Q: The target is acylphosphatase from Bacillus pumilus: MIHYHAIITGRVQGVGFRYFVQGEAVNRGMKGWVRNTDEGHVELKVEGEQQEVLDFLKTVRKGSPFSKVTDMQMEQLPEFAHYQDFRIKG

The starting binder is this nanobody: EVQLVESGGGLVQPGRSLTLSCAASGFTISGYAVGWYRQAPGKQRELVAAIEHENTVYADSVKGRFTISRDNAKNSIYLQMNSLRPEDTALYYCAIWRPLRDSSGERYSKNYWGQGTQVTVSS

A model of the two together, with the target as the first chain:
């Protein structure tokens, strides 16, 4: 079980990207959240099985057909938040 | 209790049209994000279309052929599917994102969906 924080940059707001991310997370049993930032980015935190989290992050980095991801900054977090579901914040 | 009931699926020939309907109860859909997912055999669920505020989005594979709409007075969500292809064969789920607040008072959205309606496109 691992915990990641990511910031996704590109044409990622107002294009259904958060719903795409949540759908992918639910499909894989991931817990956490995703939100739009005031800077025009998307931010997420995710917990789950190591390989599933890494596959999820790869899928997010590829983006959805209605978005364009140009960059993704990721950081593994040392402590777990024990999220109960995967939410869209905001 | 929030309930979403999809209908309108069926077996159709390629090139034909179907309209899917989703009746919501226990909850008023006005003002919330709504959408449609689909899950083809052996595939994961994918977002097909969504409405958030006044914006609509579509997956590239359905853009120009499918139209999402809602009727707030009937508390219902629709998916008009034209020019159907065998690749559109899937179980179609209606979805809503209900706004809630966590214990710290921060806003978030929780996803709900129904049992699905089957669409099969074959000759």
């Amino acid at each position: 079980m691992i915990h990641y924080h990511a910031i996704i940059t590109g044409r990622v707001q107002g294009v259904g990207f958060r719903y795409f991310v949540q759908g992918e997370a639910v499909n894989r049993g991931m817990k956490g959240w995703v939100r739009n930032t005031d800077e025009g980015h998307v931010e997420l935190k995710v917990e789950g099985e190591q390989q599933e989290v890494l596959d999820f992050l790869k899928t997010v980095r590829k983006g959805s057909p209605f978005s364009k991801v140009t960059d993704m900054q990721m950081e593994q977090l040392p402590e777990f938040a024990h999220y109960q579901d995967f939410r869209i914040k905001g | 209790e929030v309930q979403l009931v999809e209908s309108g699926g069926g077996l159709v020939q390629p090139g034909r049209s179907l309209t899917l309907s989703c009746a919501a109860s226990g909850f008023t859909i006005s003002g919330y994000a709504v959408g449609w997912y689909r899950q083809a055999p052996g595939k994961q669920r994918e977002l097909v279309a969504a409405i958030e505020h006044e914006n609509t989005v579509y997956a590239d594979s359905v853009k120009g052929r499918f139209t999402i709409s809602r009727d707030n007075a009937k508390n219902s969500i629709y998916l008009q599917m034209n020019s159907l292809r065998p690749e559109d064969t899937a179980l179609y789920y209606c979805a809503i994102w209900r706004p809630l607040r966590d214990s710290s008072g921060e806003r978030y959205s929780k996803n709900y969906w129904g049992q699905g309606t089957q669409v099969t496109v074959s000759s």

How does it sit on the target?

A: The predictions cannot place it reliably. All structures and binding effects here are computed estimates, and only experiments could confirm them. Residues are numbered sequentially along each chain, without an antibody numbering scheme.

Q: Call the best design so far the template. Does the substitution R107Q raise, lower or preserve its binding?

A: It is predicted to preserve it. Glutamine removes a positive charge from the binder's CDR3 loop, but neither version settles into a clear pose, so there are no contacts to compare. The starting design remains the template.

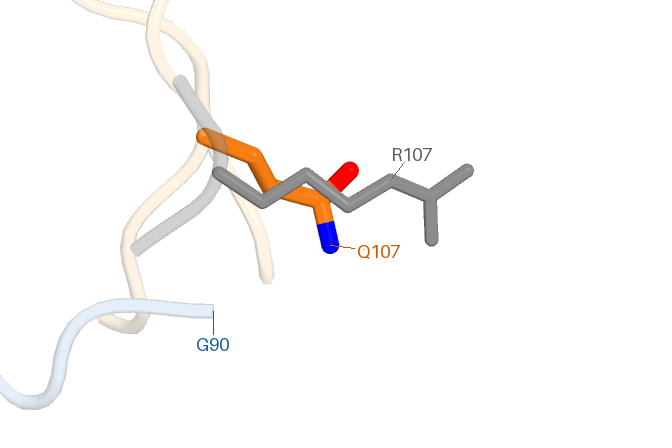
R107Q is shown near target Gly90, with the old side chain gray, the new one orange and the target blue. These views use one predicted model apiece and draw its polar contacts as dashes; some don't hold up in repeat predictions, and the text doesn't count them.

Q: Is the A50I candidate an improvement or a regression?

A: A predicted improvement. The binder now has a well-defined pose, with Ile50 in CDR2 resting against Tyr19 on a target helix. Isoleucine offers more nonpolar surface than alanine, which probably helps it reach and cover that aromatic ring. This candidate becomes the template.

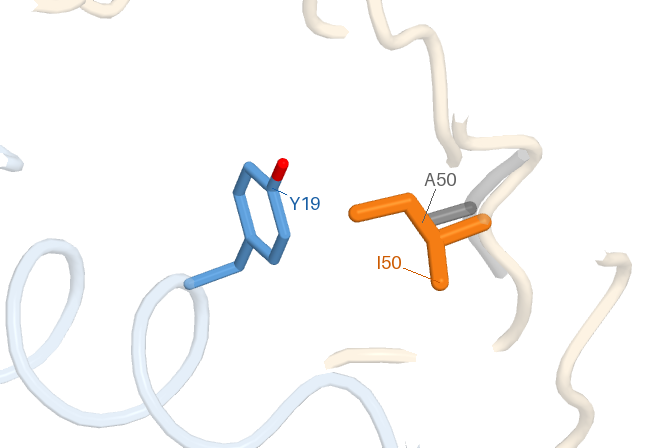
A50I is shown with target Tyr19.

Q: How would you describe the impact of E106R+S109T?

A: Strongly negative, by the predictions. In the template's CDR3, Glu106 forms a salt bridge with target Lys89, and Ser109 shares a backbone hydrogen bond with Ile88 on a target strand. The candidate has no dependable pose. Arginine may repel the lysine, and branched threonine may crowd the backbone pairing, but their effects cannot be separated.

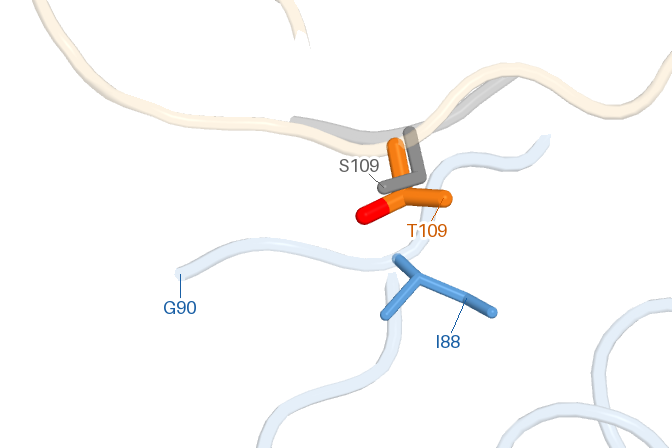
S109T is shown with target Ile88 and Gly90.

Q: Is the W97Y candidate a stronger binder than the template?

A: No, it is modelled as equivalent. Trp97 in CDR3 lies against target Tyr19 and hydrogen-bonds to target Gln22. Tyrosine keeps the Tyr19 contact, loses that bond and reaches target Ile88, while binder Glu106 gains packing against target Lys89. The gains and loss seem to balance, and the template keeps tryptophan.

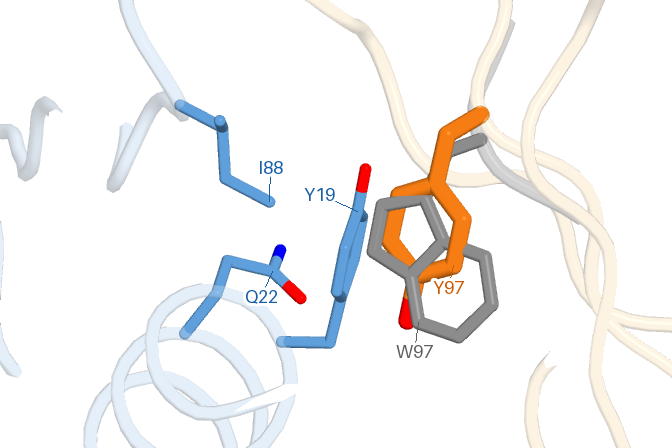
W97Y is shown with target Tyr19, Gln22 and Ile88.

Q: Does Y108F make a weaker or stronger partner for the target?

A: Apparently neither, as computed. Tyr108 in CDR3 leans on Arg87 in a target strand, and phenylalanine does the same. Only a hydroxyl distinguishes them, so that group looks dispensable. The template is unchanged.

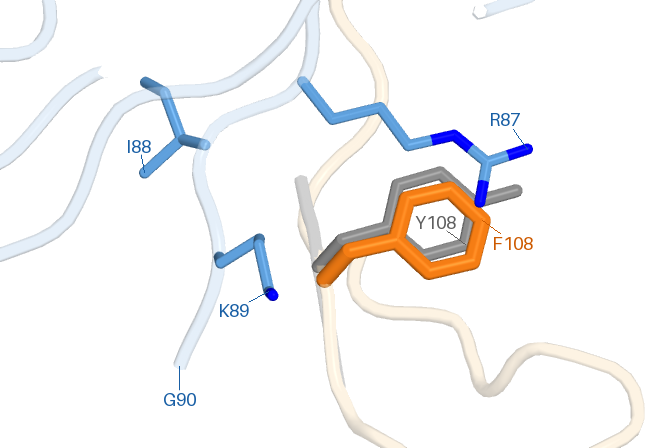
Y108F is shown with target Arg87, Ile88, Lys89 and Gly90.

Q: Does P99D+N111I raise, lower or preserve binding?

A: The pair is expected to preserve it. Both sites are in CDR3. Neither proline nor aspartate at 99 makes lasting contact with the target. Asn111 only grazes target Gln22, whereas isoleucine packs against it, yet the pair brings no net benefit and is not kept.

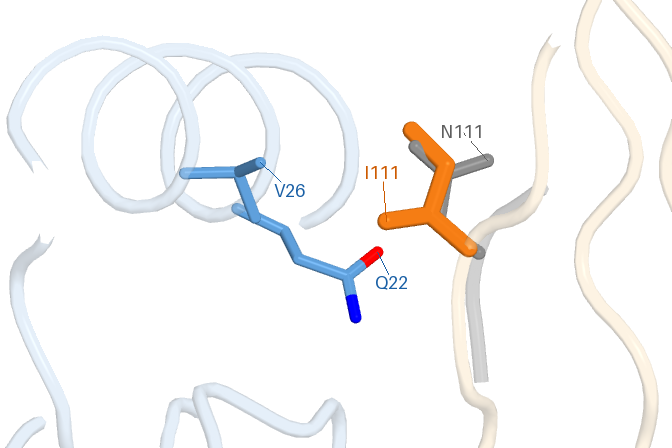
N111I is shown with target Gln22 and Val26.

Q: Is Y108D an improvement or a regression?

A: A predicted regression. The binder loses the ring that lies against target Arg87, and its placement becomes uncertain. Aspartate might seem a natural partner for arginine, but a short, charged side chain apparently cannot replace a broad, flat packing surface here. Tyr108 stays.

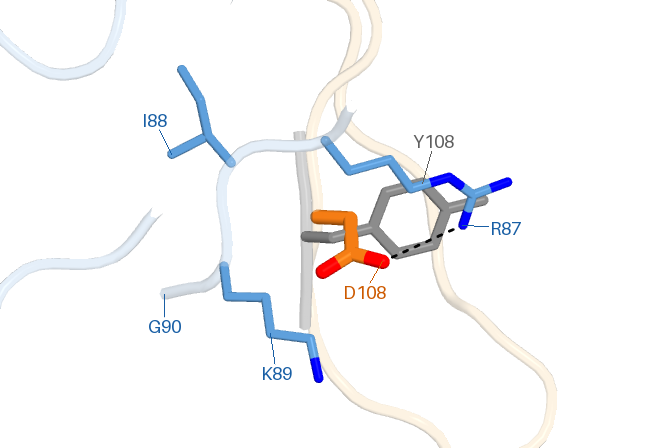
Y108D is shown beside the target stretch from Arg87 to Gly90.

Q: What impact does R107T have on binding?

A: A negligible one, the predictions suggest. Arginine and threonine at this CDR3 position both nestle against target Gly90 and form a backbone-to-backbone hydrogen bond with it. That bond needs no particular side chain, which probably explains the tolerance. The template retains Arg107.

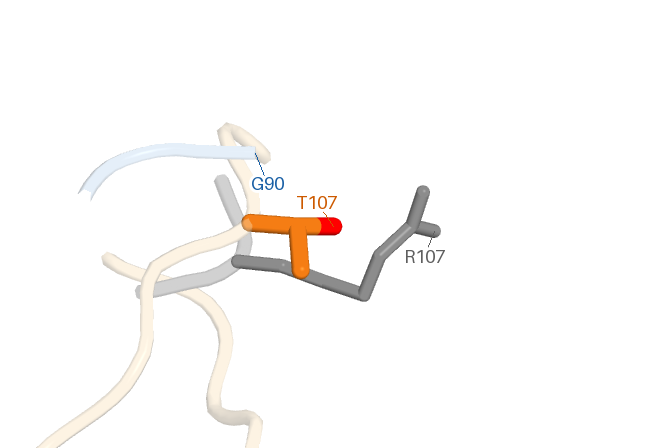
R107T is shown with target Gly90.

Q: Is W97R+K110H a stronger binder than the template?

A: No, it is predicted to be far weaker. With these CDR3 substitutions, no reliable pose emerges. Binder Lys110 has no persistent target contact, whereas Trp97 engages target Tyr19 and Gln22. Trading its ring for a flexible, charged arginine is therefore the likelier cause, though histidine may contribute.

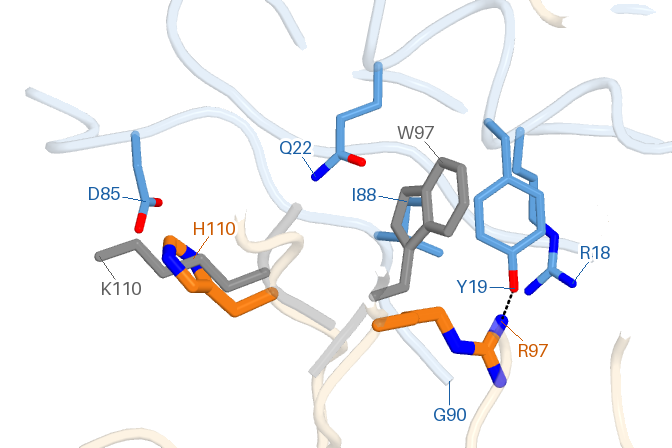
W97R+K110H is shown with target residues including Tyr19, Gln22 and Ile88.

Q: Is A33V+E52Q a weaker or stronger partner?

A: Neither, according to the predictions. Valine at 33 in CDR1 meets target Tyr19 just as alanine does. In CDR2, Glu52 has a salt bridge with target Arg18 and a hydrogen bond to target Tyr19. Neutral glutamine gives these up but still packs against the ring, and it hydrogen-bonds to the backbone of target Gly16, which may compensate. Neither substitution is carried forward.

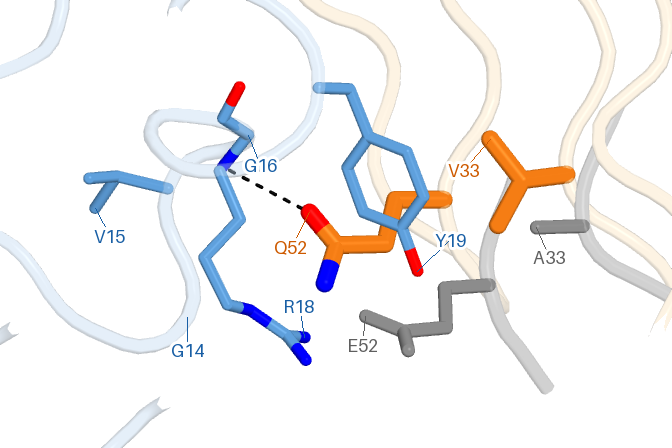
A33V+E52Q is shown with target Gly14, Val15, Gly16, Arg18 and Tyr19.

Q: Does N111Y raise, lower or preserve binding?

A: It preserves predicted binding. Where the CDR3 asparagine just brushes target Gln22, the larger tyrosine lies across Gln22 and Val26 on the target helix. The contacts do not explain why this extra coverage brings no gain. Asn111 stays in the template.

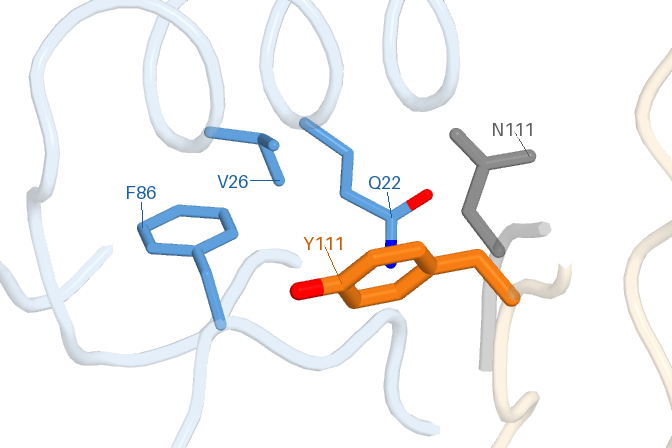
N111Y is shown with target Gln22, Val26 and Phe86.

Q: Is Y58F+Y108N an improvement or a regression?

A: A regression, as modelled, and the pose is no longer clear. Tyr58 in CDR2 hardly reaches target Phe66 and loses only its hydroxyl. Asparagine at 108 removes the ring beside target Arg87. Given the Y108D result, that is the more plausible cause, although this candidate does not isolate it.

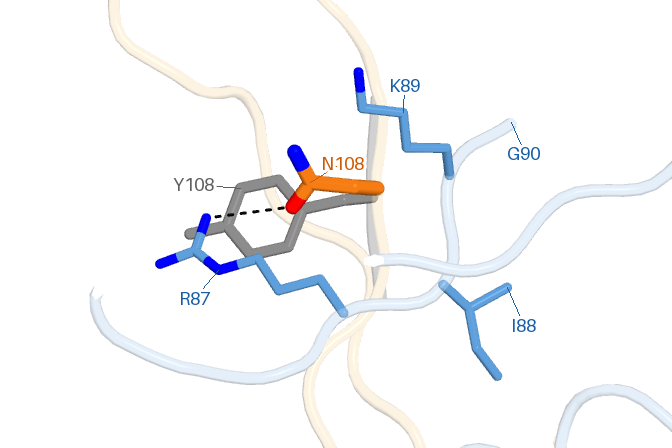
Y108N is shown with target Arg87, Ile88, Lys89 and Gly90.

Q: How would you describe the impact of Y58I+W97M?

A: It is predicted to be strongly negative. The candidate cannot be placed with confidence. Methionine is nonpolar, but it lacks both the flat ring that binder Trp97 sets against target Tyr19 and a side-chain donor for target Gln22. That probably matters more than the glancing contact of binder Tyr58 with target Phe66, but either substitution could contribute.

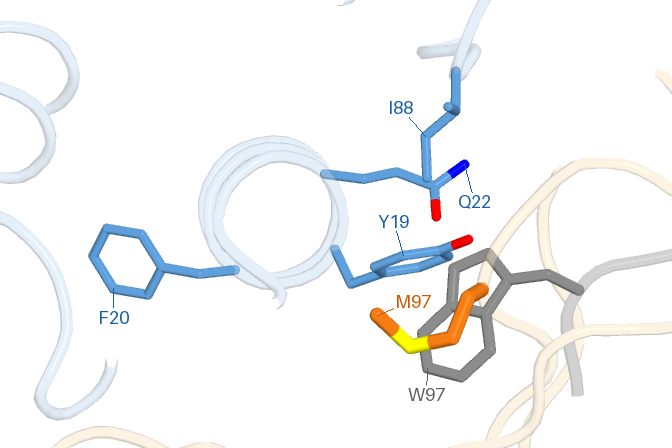
W97M is shown laid onto the earlier design's pose, with target Tyr19, Phe20, Gln22 and Ile88.

Q: Is the A33L candidate a stronger binder than the template?

A: No, it is computed to be weaker. Leucine in CDR1 still touches target Tyr19, but binder Glu52 loses both its packing and its hydrogen bond with that residue. New packing between binder Glu106 and target Lys89 does not make up the difference. The site seems to accommodate alanine or valine, while leucine may push its neighbours apart. Ala33 stays.

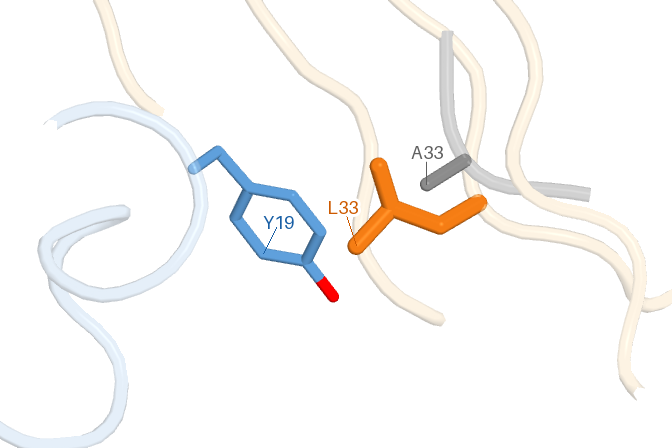
A33L is shown with target Tyr19.

Q: Does I50V make a weaker or stronger partner?

A: Apparently neither, in the predictions. Valine is a carbon shorter than isoleucine but maintains the CDR2 contact with target Tyr19. Either branched, nonpolar side chain seems to supply what alanine lacks. The template keeps Ile50.

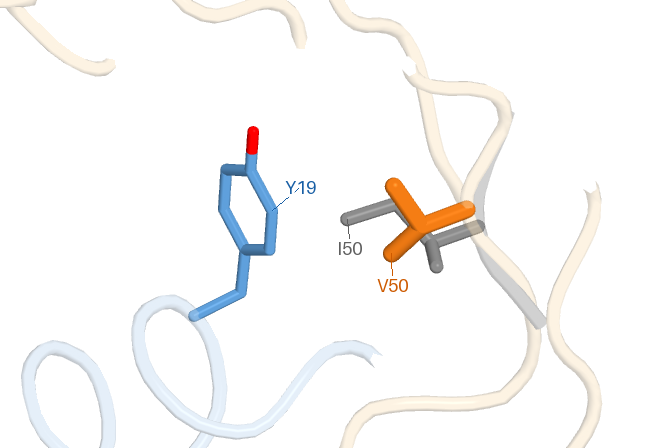
I50V is shown with target Tyr19.

Q: Does Y108Q raise, lower or preserve binding?

A: It is expected to lower it. Without the CDR3 ring against target Arg87, the pose is again unresolved. Glutamine is longer than aspartate or asparagine, so extra reach alone seems insufficient. Among these replacements only phenylalanine matches tyrosine, which points to a preference for an aromatic face.

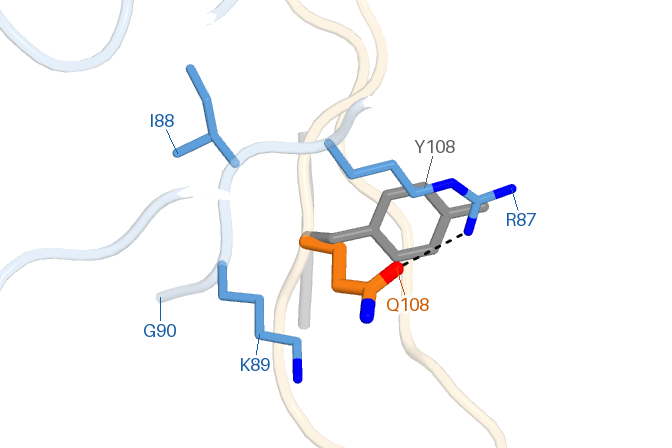
Y108Q is shown beside target Arg87 through Gly90.

Q: Is S109M an improvement or a regression?

A: An improvement in predicted binding. Met109 in CDR3 keeps serine's backbone hydrogen bond with target Ile88 and adds packing against target Tyr19 and Ile88. Its long, flexible, nonpolar side chain plausibly fills space between helix and strand. Binder Asp102 also gains a salt bridge with target Arg87. S109M joins A50I in the template.

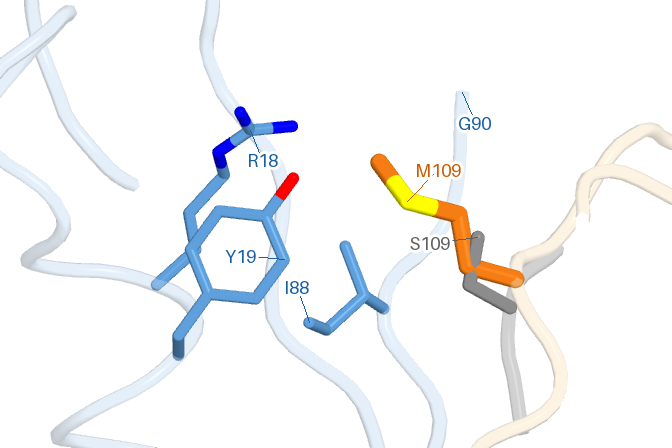
S109M is shown with target Arg18, Tyr19, Ile88 and Gly90.

Q: What impact does Y58H have?

A: Most likely a negligible one, as modelled. Tyrosine and histidine at this CDR2 position both merely skim Phe66 in a target loop, so little changes at the interface. The template keeps Tyr58.

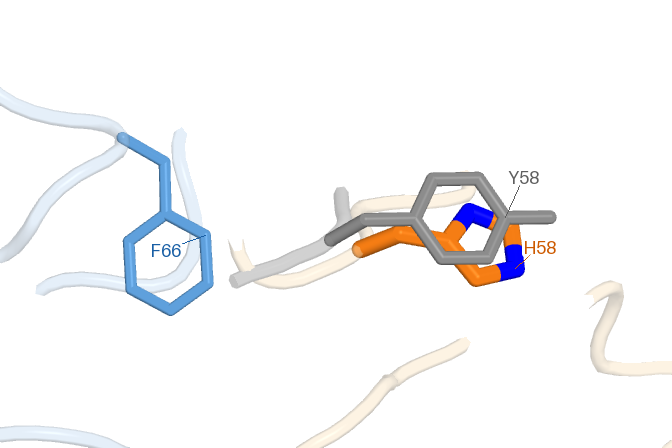
Y58H is shown with target Phe66.

Q: Is V57G+A59V a stronger binder than the template?

A: Yes, it is predicted to be far stronger. In CDR2, Val57 sits against target Val15 and Phe66, while glycine retains only a faint touch on Phe66. At binder position 59, a marginal contact shifts from target Phe66 to Pro65.

The gains appear elsewhere: binder Ile50 now reaches target Gly16 and Phe66, and binder Glu52 packs against target Gly14. Meanwhile, target Tyr19 loses its hydrogen bond with Glu52 and its packing with binder Met109. Glycine's small size and flexibility may let CDR2 settle closer to the target loops, but neither substitution can be credited alone. Both enter the template.

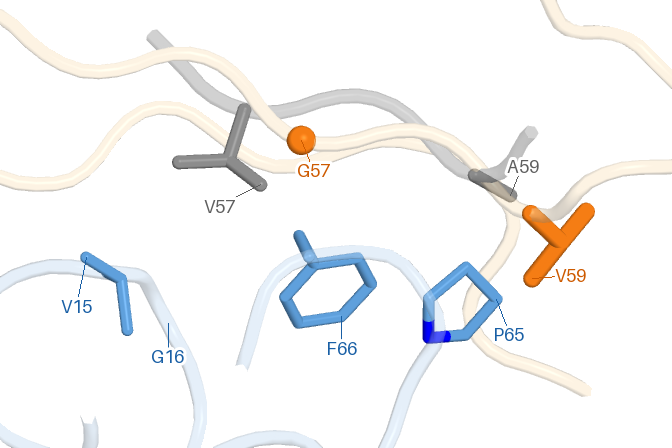
V57G+A59V is shown with target Val15, Gly16, Pro65 and Phe66.

Q: Which design ranks highest overall?

A: The one carrying A50I+V57G+A59V+S109M, which is predicted to bind far better than the start. Its sequence is: EVQLVESGGGLVQPGRSLTLSCAASGFTISGYAVGWYRQAPGKQRELVAIIEHENTGYVDSVKGRFTISRDNAKNSIYLQMNSLRPEDTALYYCAIWRPLRDSSGERYMKNYWGQGTQVTVSS

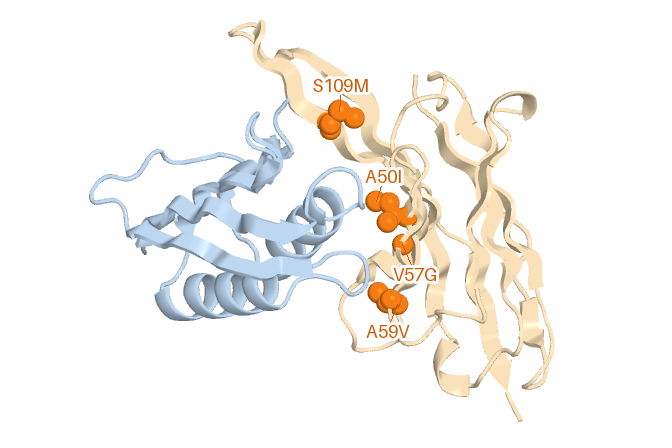
The whole final complex is shown with the target pale blue, the binder pale orange and the side chains that differ from the start as orange spheres.

Q: What does this target want from a binder?

A: The predictions favor a snug, largely nonpolar surround for target Tyr19. On the binder, that means a small residue at 33, isoleucine or valine at 50, and tryptophan or tyrosine at 97, with framework Leu47 alongside.

Along target Arg87 to Gly90, they favor CDR3 backbone pairing through positions 107 and 109, an aromatic ring at 108 and methionine at 109. Binder Asp102 and Glu106 complement the positive charges of target Arg87 and Lys89.

In CDR2, they favor Gly57 together with Val59. In that setting, binder Glu52 pairs with target Arg18 and hydrogen-bonds to the backbone of target Val15 and Gly16. Binder Asn55 bonds to target Gly14, framework Gln44 and Arg45 to target Asn27, and framework Asp60 rests on target Pro65, though no candidate probes these positions.

The predictions argue against leucine's bulk at binder position 33 and nonaromatic polar residues at 108. Less certainly, because the evidence comes from paired substitutions, they disfavor losing the ring at 97 or reversing the charge at 106. Extra bulk at 111 offers no expected gain.